Target, a bacterial glutaredoxin: MTAPVKLYTTRFCPYCVSAKRLLQNKHVDYLEISVDGDLNKRAEMTELSGRRTVPQIWIGDLHIGGFDELAALDRQGRLDSLLEQAQ

Starting antibody Fv, with heavy (HC) and light (LC) chains each numbered sequentially: VH: QVQLQQSGPRLVRPSQTLSLTCAISGDSITARGFYWSWIRQSPSRGLEWLGRTFAHDSEFNKYAVSVESRITVNPDTSRNQFTLQLNSVTPEDTALYYCAREPYEGADDDDFDYWGQGTLVTVSS VL: QSALTQPASVSGSPGQSITISCTGTSSDVFLLDYIHWYQQHPDKAPKVLLYEISKRASGVSSRFSGSKSGNTASLTISGLQAEDQADYHCQSYDDDGYVVFGGGTKLTVL

A model of the two together, with the target as the first chain:
Amino acid sequence: MTAPVKLYTTRFCPYCVSAKRLLQNKHVDYLEISVDGDLNKRAEMTELSGRRTVPQIWIGDLHIGGFDELAALDRQGRLDSLLEQAQ
Amino acid sequence: QVQLQQSGPRLVRPSQTLSLTCAISGDSITARGFYWSWIRQSPSRGLEWLGRTFAHDSEFNKYAVSVESRITVNPDTSRNQFTLQLNSVTPEDTALYYCAREPYEGADDDDFDYWGQGTLVTVSS
Amino acid sequence: QSALTQPASVSGSPGQSITISCTGTSSDVFLLDYIHWYQQHPDKAPKVLLYEISKRASGVSSRFSGSKSGNTASLTISGLQAEDQADYHCQSYDDDGYVVFGGGTKLTVL
């Protein structure tokens, strides 16, 4: 099974915790890619997202951004349909 | 350049509350990517992390188990500072206390990269 | 009791290399993947030297290097100089995000 949702995270980032909680509350499976102590994964995240901050979140091939963007999609009622399309 | 300036009493009597303040300049306490922490140092225990605060949400505050029942770390965003309160002190709390900035964003940042000057607090009658 | 153990003291002569160890006391592999090293001169706050085992902080001489083997991280100082006389601390995190410091090592330059 491919994971439709992917997050780059650091271990103790508050916004990473918040993003995972939002997805867990929606019962969404996700792949967590830790960049802690991993310069190659940090570089990969930066290249793919154009950003150095965590979290960085994808639904399928769509780059969502960080927690603020994820939460905004949820408030707008758009997140559930994006998650259904990725699955 | 980020600087952390500590203030507070140097002598506290047993059973009282130890209160220290760390004022931040050159950065905001609400800057993305950082917790704000207290660490103490004594000859018998070396460096001992006491706890951290997250200025945006106290749910993410965390305190060392050894002091958890007695400690509070609070941000004050209007003054760009944070405080340590340690209740019911004993002579075992005599130590050199430091505040420090604690990055959480990952590999490109040094851990505990800025420290206050230190405050030696003696707990004695 | 600290989960990270350091020797209480080490010594060396100018020009020599010395190594300070930091050993995990459990099977907690995460603890050793995030070893940071601090130098502390008398009456001064600690200053970060190395982070994430071997990465040097800005402005730190290449004489300072770090490595890990098994459950032991090592700080090596080559070309020892008088100003290297200081206390050295290793630091990491446990699985729950609590900060863990080693007991510290006093380096004497003979």

None of these binders was made or assayed, so all structures and binding effects are predictions.

## Round 1

HC Y35->F + HC E105->G + LC F30->K comes out level with the starting design, which remains the running best. HC F35 still rests against target P14 but, lacking a hydroxyl, gives up the hydrogen bond to the target's F12 backbone. HC G105 loses a backbone bond to target R42, LC K30 leaves target R11 and F12, and HC R32 releases target V54. These contacts appear dispensable here.

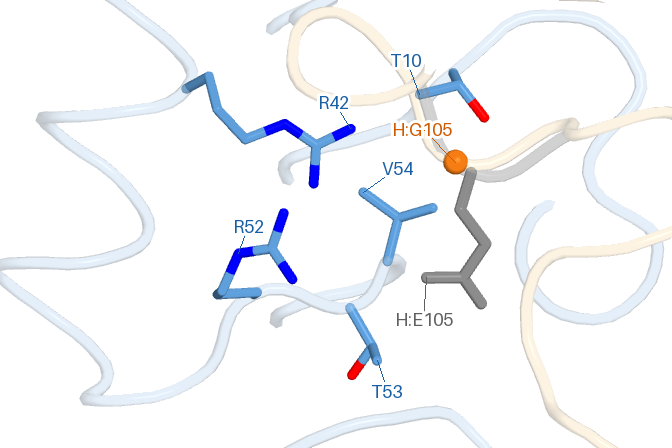
HC E105->G near target T10, R42 and T53, with the old side chain gray, the new orange and target residues blue. In every panel, a dashed line is a polar contact in that particular model; the description keeps to bonds found in a majority of the models.

## Round 2

HC F60->E + HC Y104->Q + LC Y34->D falls far behind in the prediction. The original HC rings cover target C13, P14 and V17, while LC Y34 touches target D36. The variant cannot be placed reliably, plausibly because polar side chains suit that largely nonpolar patch poorly.

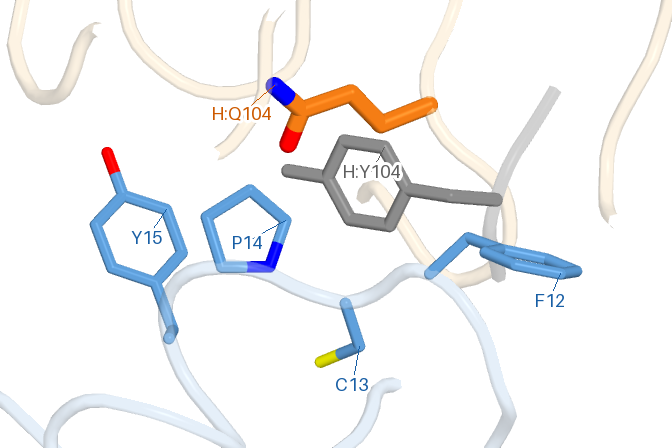
HC Y104->Q beside target F12, C13, P14 and Y15.

## Round 3

HC R32->E + HC F60->E + HC G106->V also comes out far behind, without a dependable pose. Glutamates replace the packing of HC R32 against target Y15 and T53, and of HC F60 against target P14 and V17. Burying acids there may be costly, and valine may restrict the CDR-H3 loop.

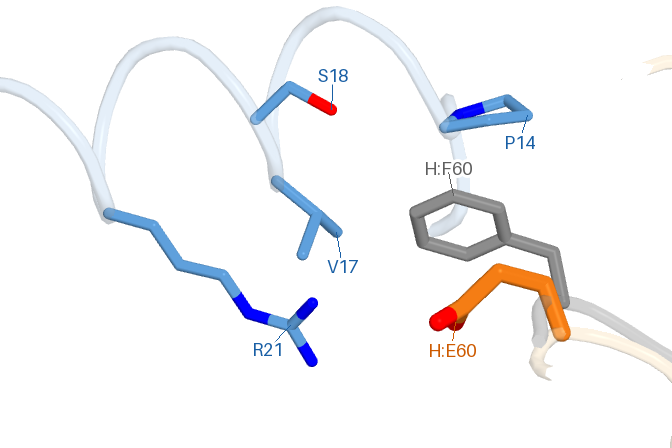
HC F60->E, laid onto the earlier pose, near target P14, V17 and R21.

## Round 4

The prediction puts HC R32->M + HC F54->N + LC Y34->V far behind. In the running best, HC F54 lies against target P14 and Y15, and HC R32 also meets that tyrosine. Thinning this cover could explain the loss, although the new contacts are uncertain.

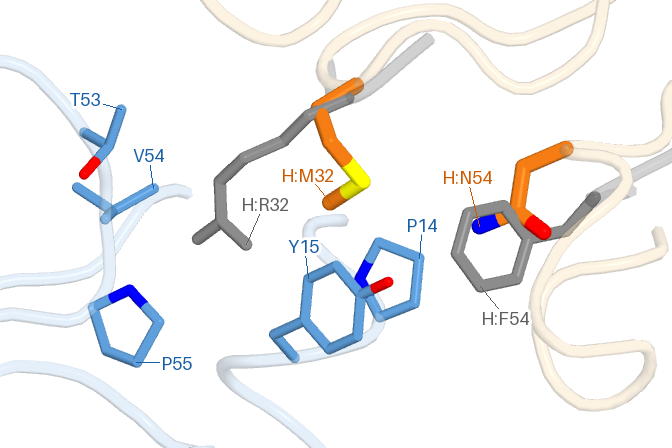
HC R32->M + HC F54->N, laid onto the earlier pose, near target P14, Y15 and T53.

## Round 5

With HC E105->G + LC F30->K + LC Y34->S, the predicted standing is essentially unchanged. HC G105 and LC K30 only graze the target, LC S34 leaves target D36, and HC R32 again releases target V54. A new backbone hydrogen bond between HC A107 and target R52 may compensate.

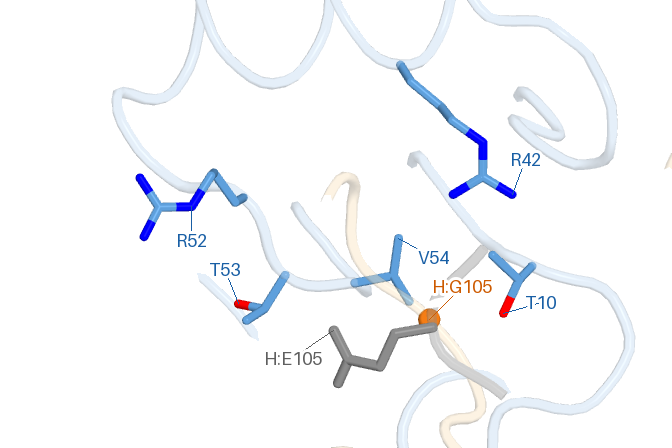
HC E105->G among target T10, R42, R52, T53 and V54.

## Round 6

HC Y104->K + HC G106->R + LC F30->A lands far behind, and no trustworthy pose emerges. The swaps remove the rings facing target R11 through P14 and add positive charge to a loop near target R42. Since LC F30 is replaceable in rounds 1 and 5, the HC swaps are the likelier cause.

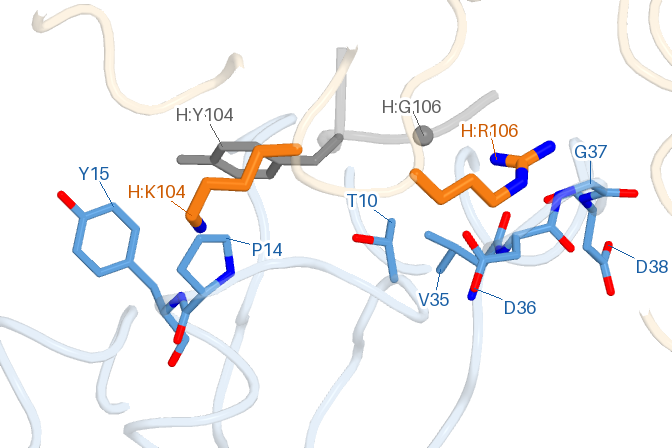
HC Y104->K + HC G106->R, laid onto the earlier pose, near target T10, P14, Y15 and D36.

## Round 7

HC R32->M + LC Y34->H + LC D95->E ties with the running best. Methionine keeps arginine's packing against target Y15 but not its bond to target V54. LC H34 touches target R11 as well as D36, and LC E95 stays peripheral. This tolerance suggests that HC F54->N is the main liability in round 4.

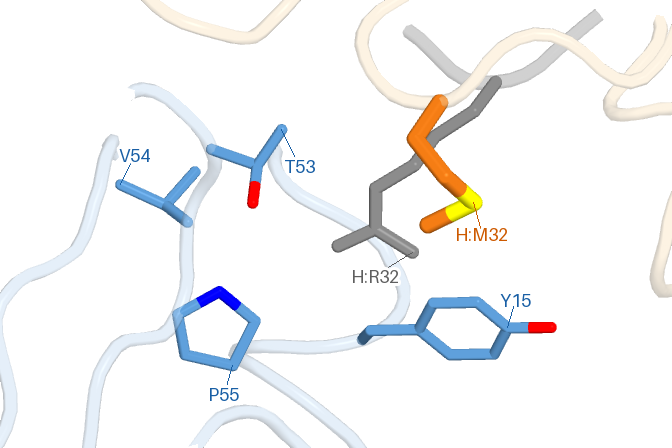
HC R32->M beside target Y15, T53 and V54.

## Round 8

HC Y35->V + LC F30->E + LC Y34->N trails by a wide margin in the prediction. Its contacts cannot be assigned, but valine is probably too short to reach target P14 as tyrosine and phenylalanine do. LC E30 might also be repelled by target D36.

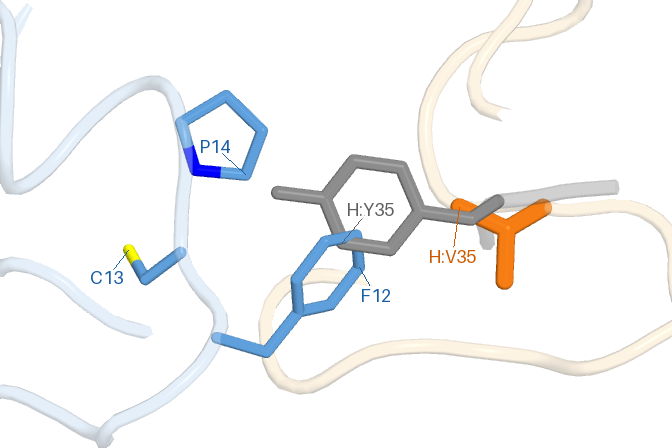
HC Y35->V beside target F12, C13 and P14.

## Round 9

HC R32->M + HC Y35->L + LC G97->I comes out far behind, with an unresolved pose. Methionine is tolerated in round 7, so suspicion falls on losing the HC ring against target P14, or on adding bulk where LC G97 skims target F12.

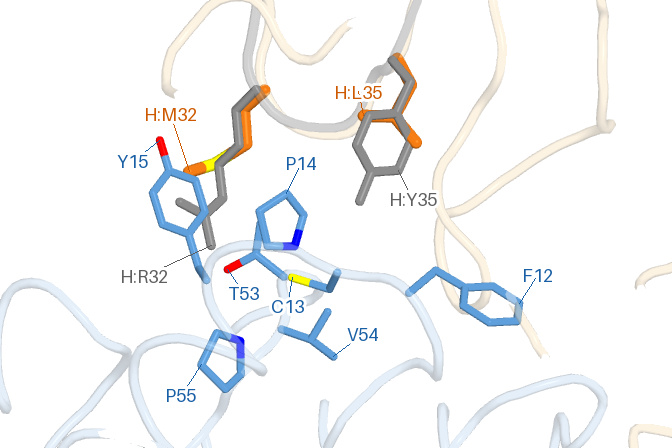
HC R32->M + HC Y35->L, laid onto the earlier pose, near target F12, P14 and Y15.

## Round 10

HC R32->L + HC F60->P + LC F30->W likewise finishes far behind. All three original residues pack around the target's R11 to V17 stretch, and their replacements have no reliable placement. Proline removes a ring from target P14 and V17 and may also distort CDR-H2.

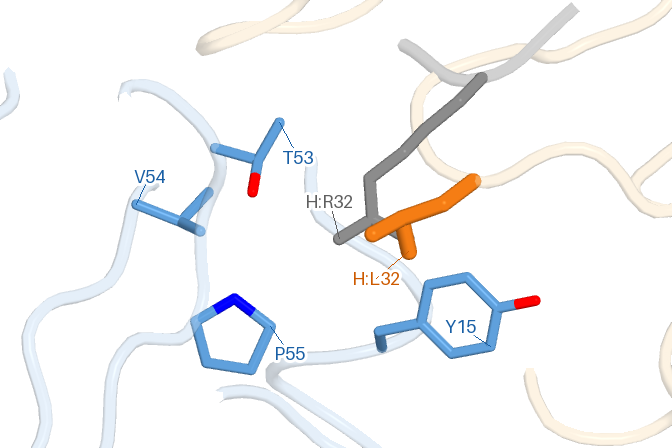
HC R32->L beside target Y15, T53 and V54.

## Round 11

HC Y104->F + LC D33->K + LC Y93->L comes out far ahead in the prediction and becomes the running best. HC F104 drops a backbone bond to target T10 but extends its packing from target C13 and P14 to Y15. LC K33 reaches target D36 and G37, where aspartate makes no lasting contact, and LC L93 stays against target F12.

Nearby, HC G33 gains a backbone hydrogen bond to target Y15, and HC E105 replaces HC R32 in bonding the target's V54 backbone. Better nonpolar fit and a positive charge near target D36 are both plausible contributors, though neither is isolated.

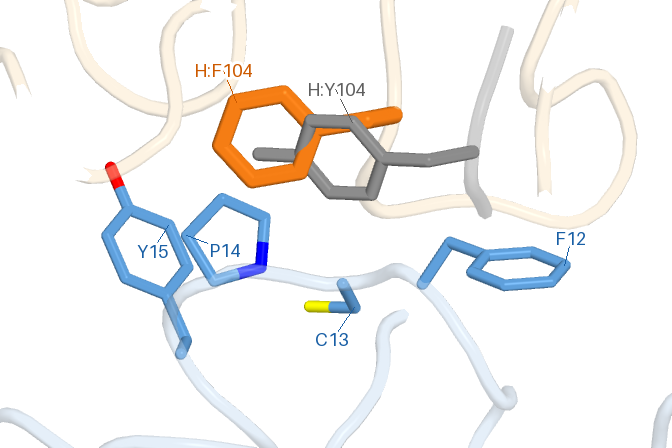
HC Y104->F against target F12, C13, P14 and Y15.

## Round 12

LC F30->L + LC E52->D + LC K55->A draws level with the new running best and is not kept. Leucine retains target R11 and F12 while leaving D36, and aspartate preserves the salt bridge to target R42. Alanine removes a positive charge near target R42 and R52, with no evident net benefit.

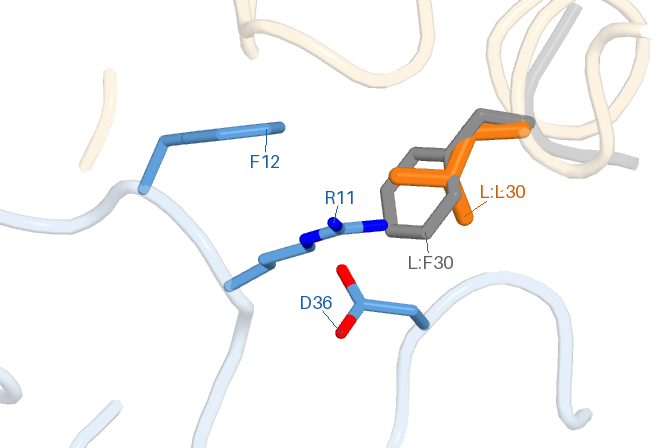
LC F30->L beside target R11, F12 and D36.

## Round 13

HC R32->W + HC Y35->I + LC K33->Y drops far behind and yields no credible pose. The swaps remove a salt bridge to target D68, a ring against target P14 and a lysine beside target D36. Any could matter, but every aliphatic replacement of HC Y35 has accompanied a large loss.

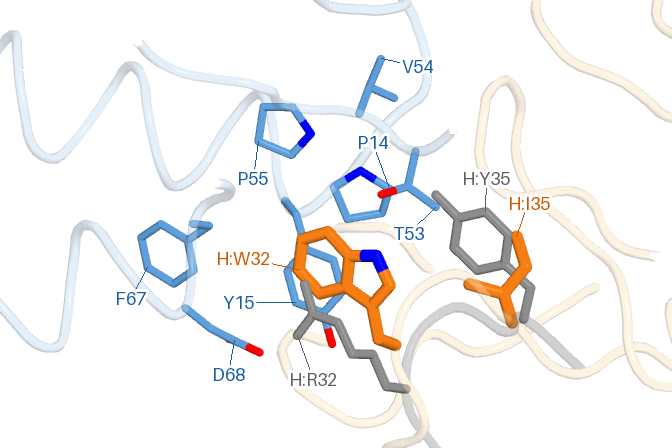
HC R32->W + HC Y35->I near target P14, Y15 and D68.

## Round 14

The prediction places HC G33->Y + HC F60->V + HC E105->W far behind. HC Y33 and HC W105 find packing partners, but the backbone bonds to target Y15 and V54 disappear, and the smaller HC V60 misses target V17. LC K33 loses its contacts and LC E52 its salt bridge, suggesting that the added bulk shifts the whole interface.

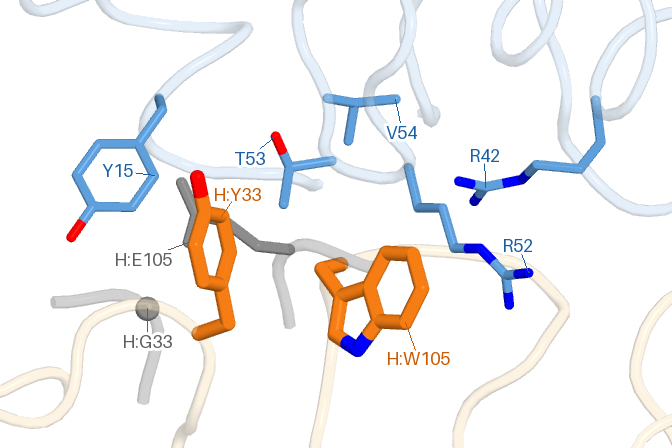
HC E105->W + HC G33->Y among target Y15, R42, T53 and V54.

## Round 15

HC G33->I + HC F54->L + LC F30->L comes out behind. Both HC positions lose target Y15, and HC E105 and LC Y34 lose their hydrogen bonds. LC L30 disengages although it holds on in round 12, so the HC swaps may be displacing the binder.

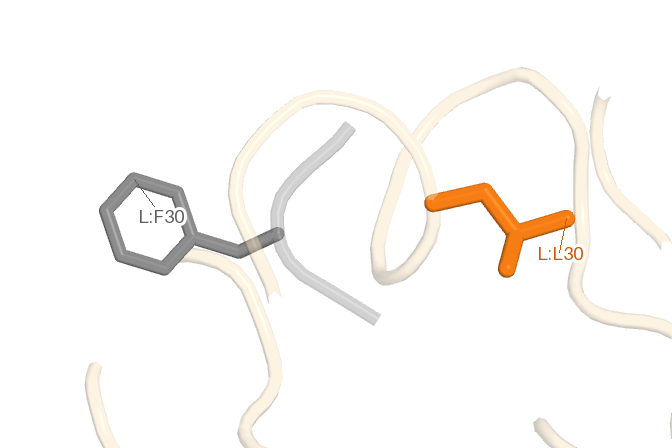
LC F30->L, with the old binder laid onto the new pose and no target residue close enough to draw.

## Round 16

HC Y35->F + HC A107->V + LC Y34->S moves ahead in the prediction, and all three swaps are carried forward. HC F35 keeps target P14 without the bond to target F12, while LC S34 gives up target D36. HC V107 retains alanine's contact with target R42 and adds packing and a backbone bond to target R52, which may outweigh those losses.

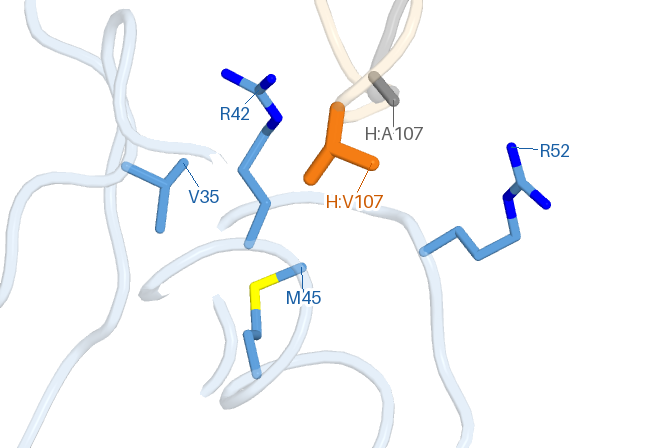
HC A107->V near target V35, R42, M45 and R52.

## Round 17

HC F35->Y + HC F104->Y + HC V107->A falls behind the running best. HC Y35 regains its bond to target F12, but HC A107 lets go of target R42 and R52. HC Y104 keeps the same packing partners, yet HC G33 and HC E105 lose target Y15, perhaps because the extra hydroxyl rearranges its surroundings.

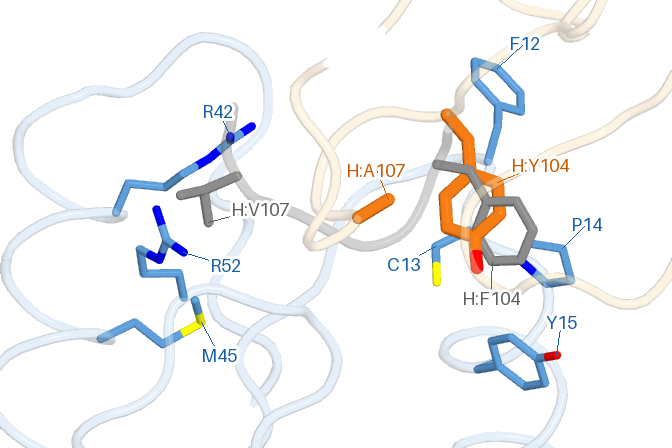
HC F104->Y + HC V107->A near target P14, Y15, R42 and R52.

## Round 18

HC V107->A + HC D110->H + LC S34->Y comes out ahead and becomes the running best. HC H110 meets target F12, whereas aspartate has no stable partner, and LC Y34 recovers its packing and hydrogen bond with target D36. These gains seem to outweigh the looser contact of HC A107 and the lost salt bridge between HC D108 and target R52.

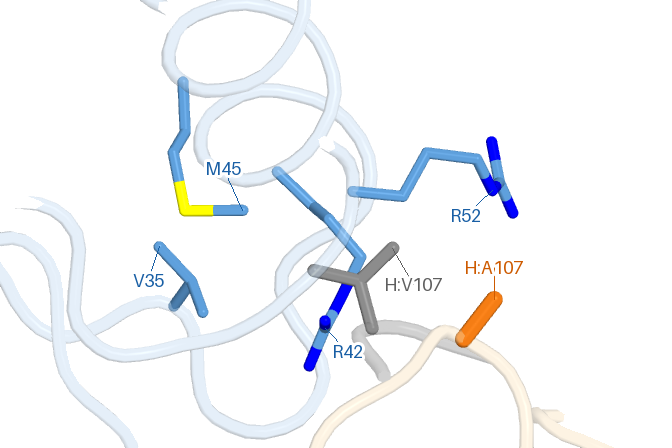
HC V107->A near target V35, R42, M45 and R52.

## What the target wants

The round 18 design is the best overall, far ahead of the start in the prediction. It carries HC Y35->F + HC Y104->F + HC D110->H + LC D33->K + LC Y93->L.

Its sequence: VH: QVQLQQSGPRLVRPSQTLSLTCAISGDSITARGFFWSWIRQSPSRGLEWLGRTFAHDSEFNKYAVSVESRITVNPDTSRNQFTLQLNSVTPEDTALYYCAREPFEGADDHDFDYWGQGTLVTVSS VL: QSALTQPASVSGSPGQSITISCTGTSSDVFLLKYIHWYQQHPDKAPKVLLYEISKRASGVSSRFSGSKSGNTASLTISGLQAEDQADYHCQSLDDDGYVVFGGGTKLTVL

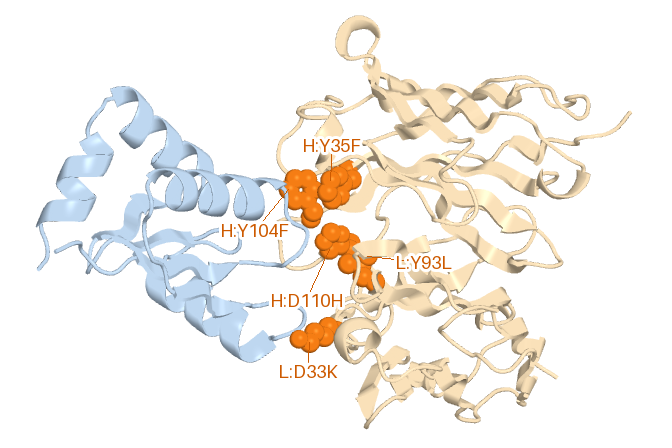
The final complex, with the target pale blue, the binder pale orange and side chains differing from the start as orange spheres.

The predictions favor aromatic side chains at HC 35, 54, 60 and 104, enclosing target P14 and its neighbors C13, Y15 and V17. The best design has phenylalanine at all four, so the rings seem to matter more than hydroxyls. HC G33, HC E105 and HC G106 add backbone hydrogen bonds to target Y15, V54 and R42, while HC H110, LC F30 and LC L93 surround target F12.

Around this core, the favored design offers complementary polar groups: LC K33 and LC Y34 for target D36, HC R32 for target D68, HC E59 for target R21, LC D95 for target R11, and HC D109 and LC E52 for target R42. HC 32, LC 30 and LC 34 accept some substitution.

Because swaps always come in groups, individual effects remain inferences. The predictions nonetheless consistently disfavor variants that put polar, charged or aliphatic residues in place of the four core rings, or bulky side chains in place of HC G33 or HC G106.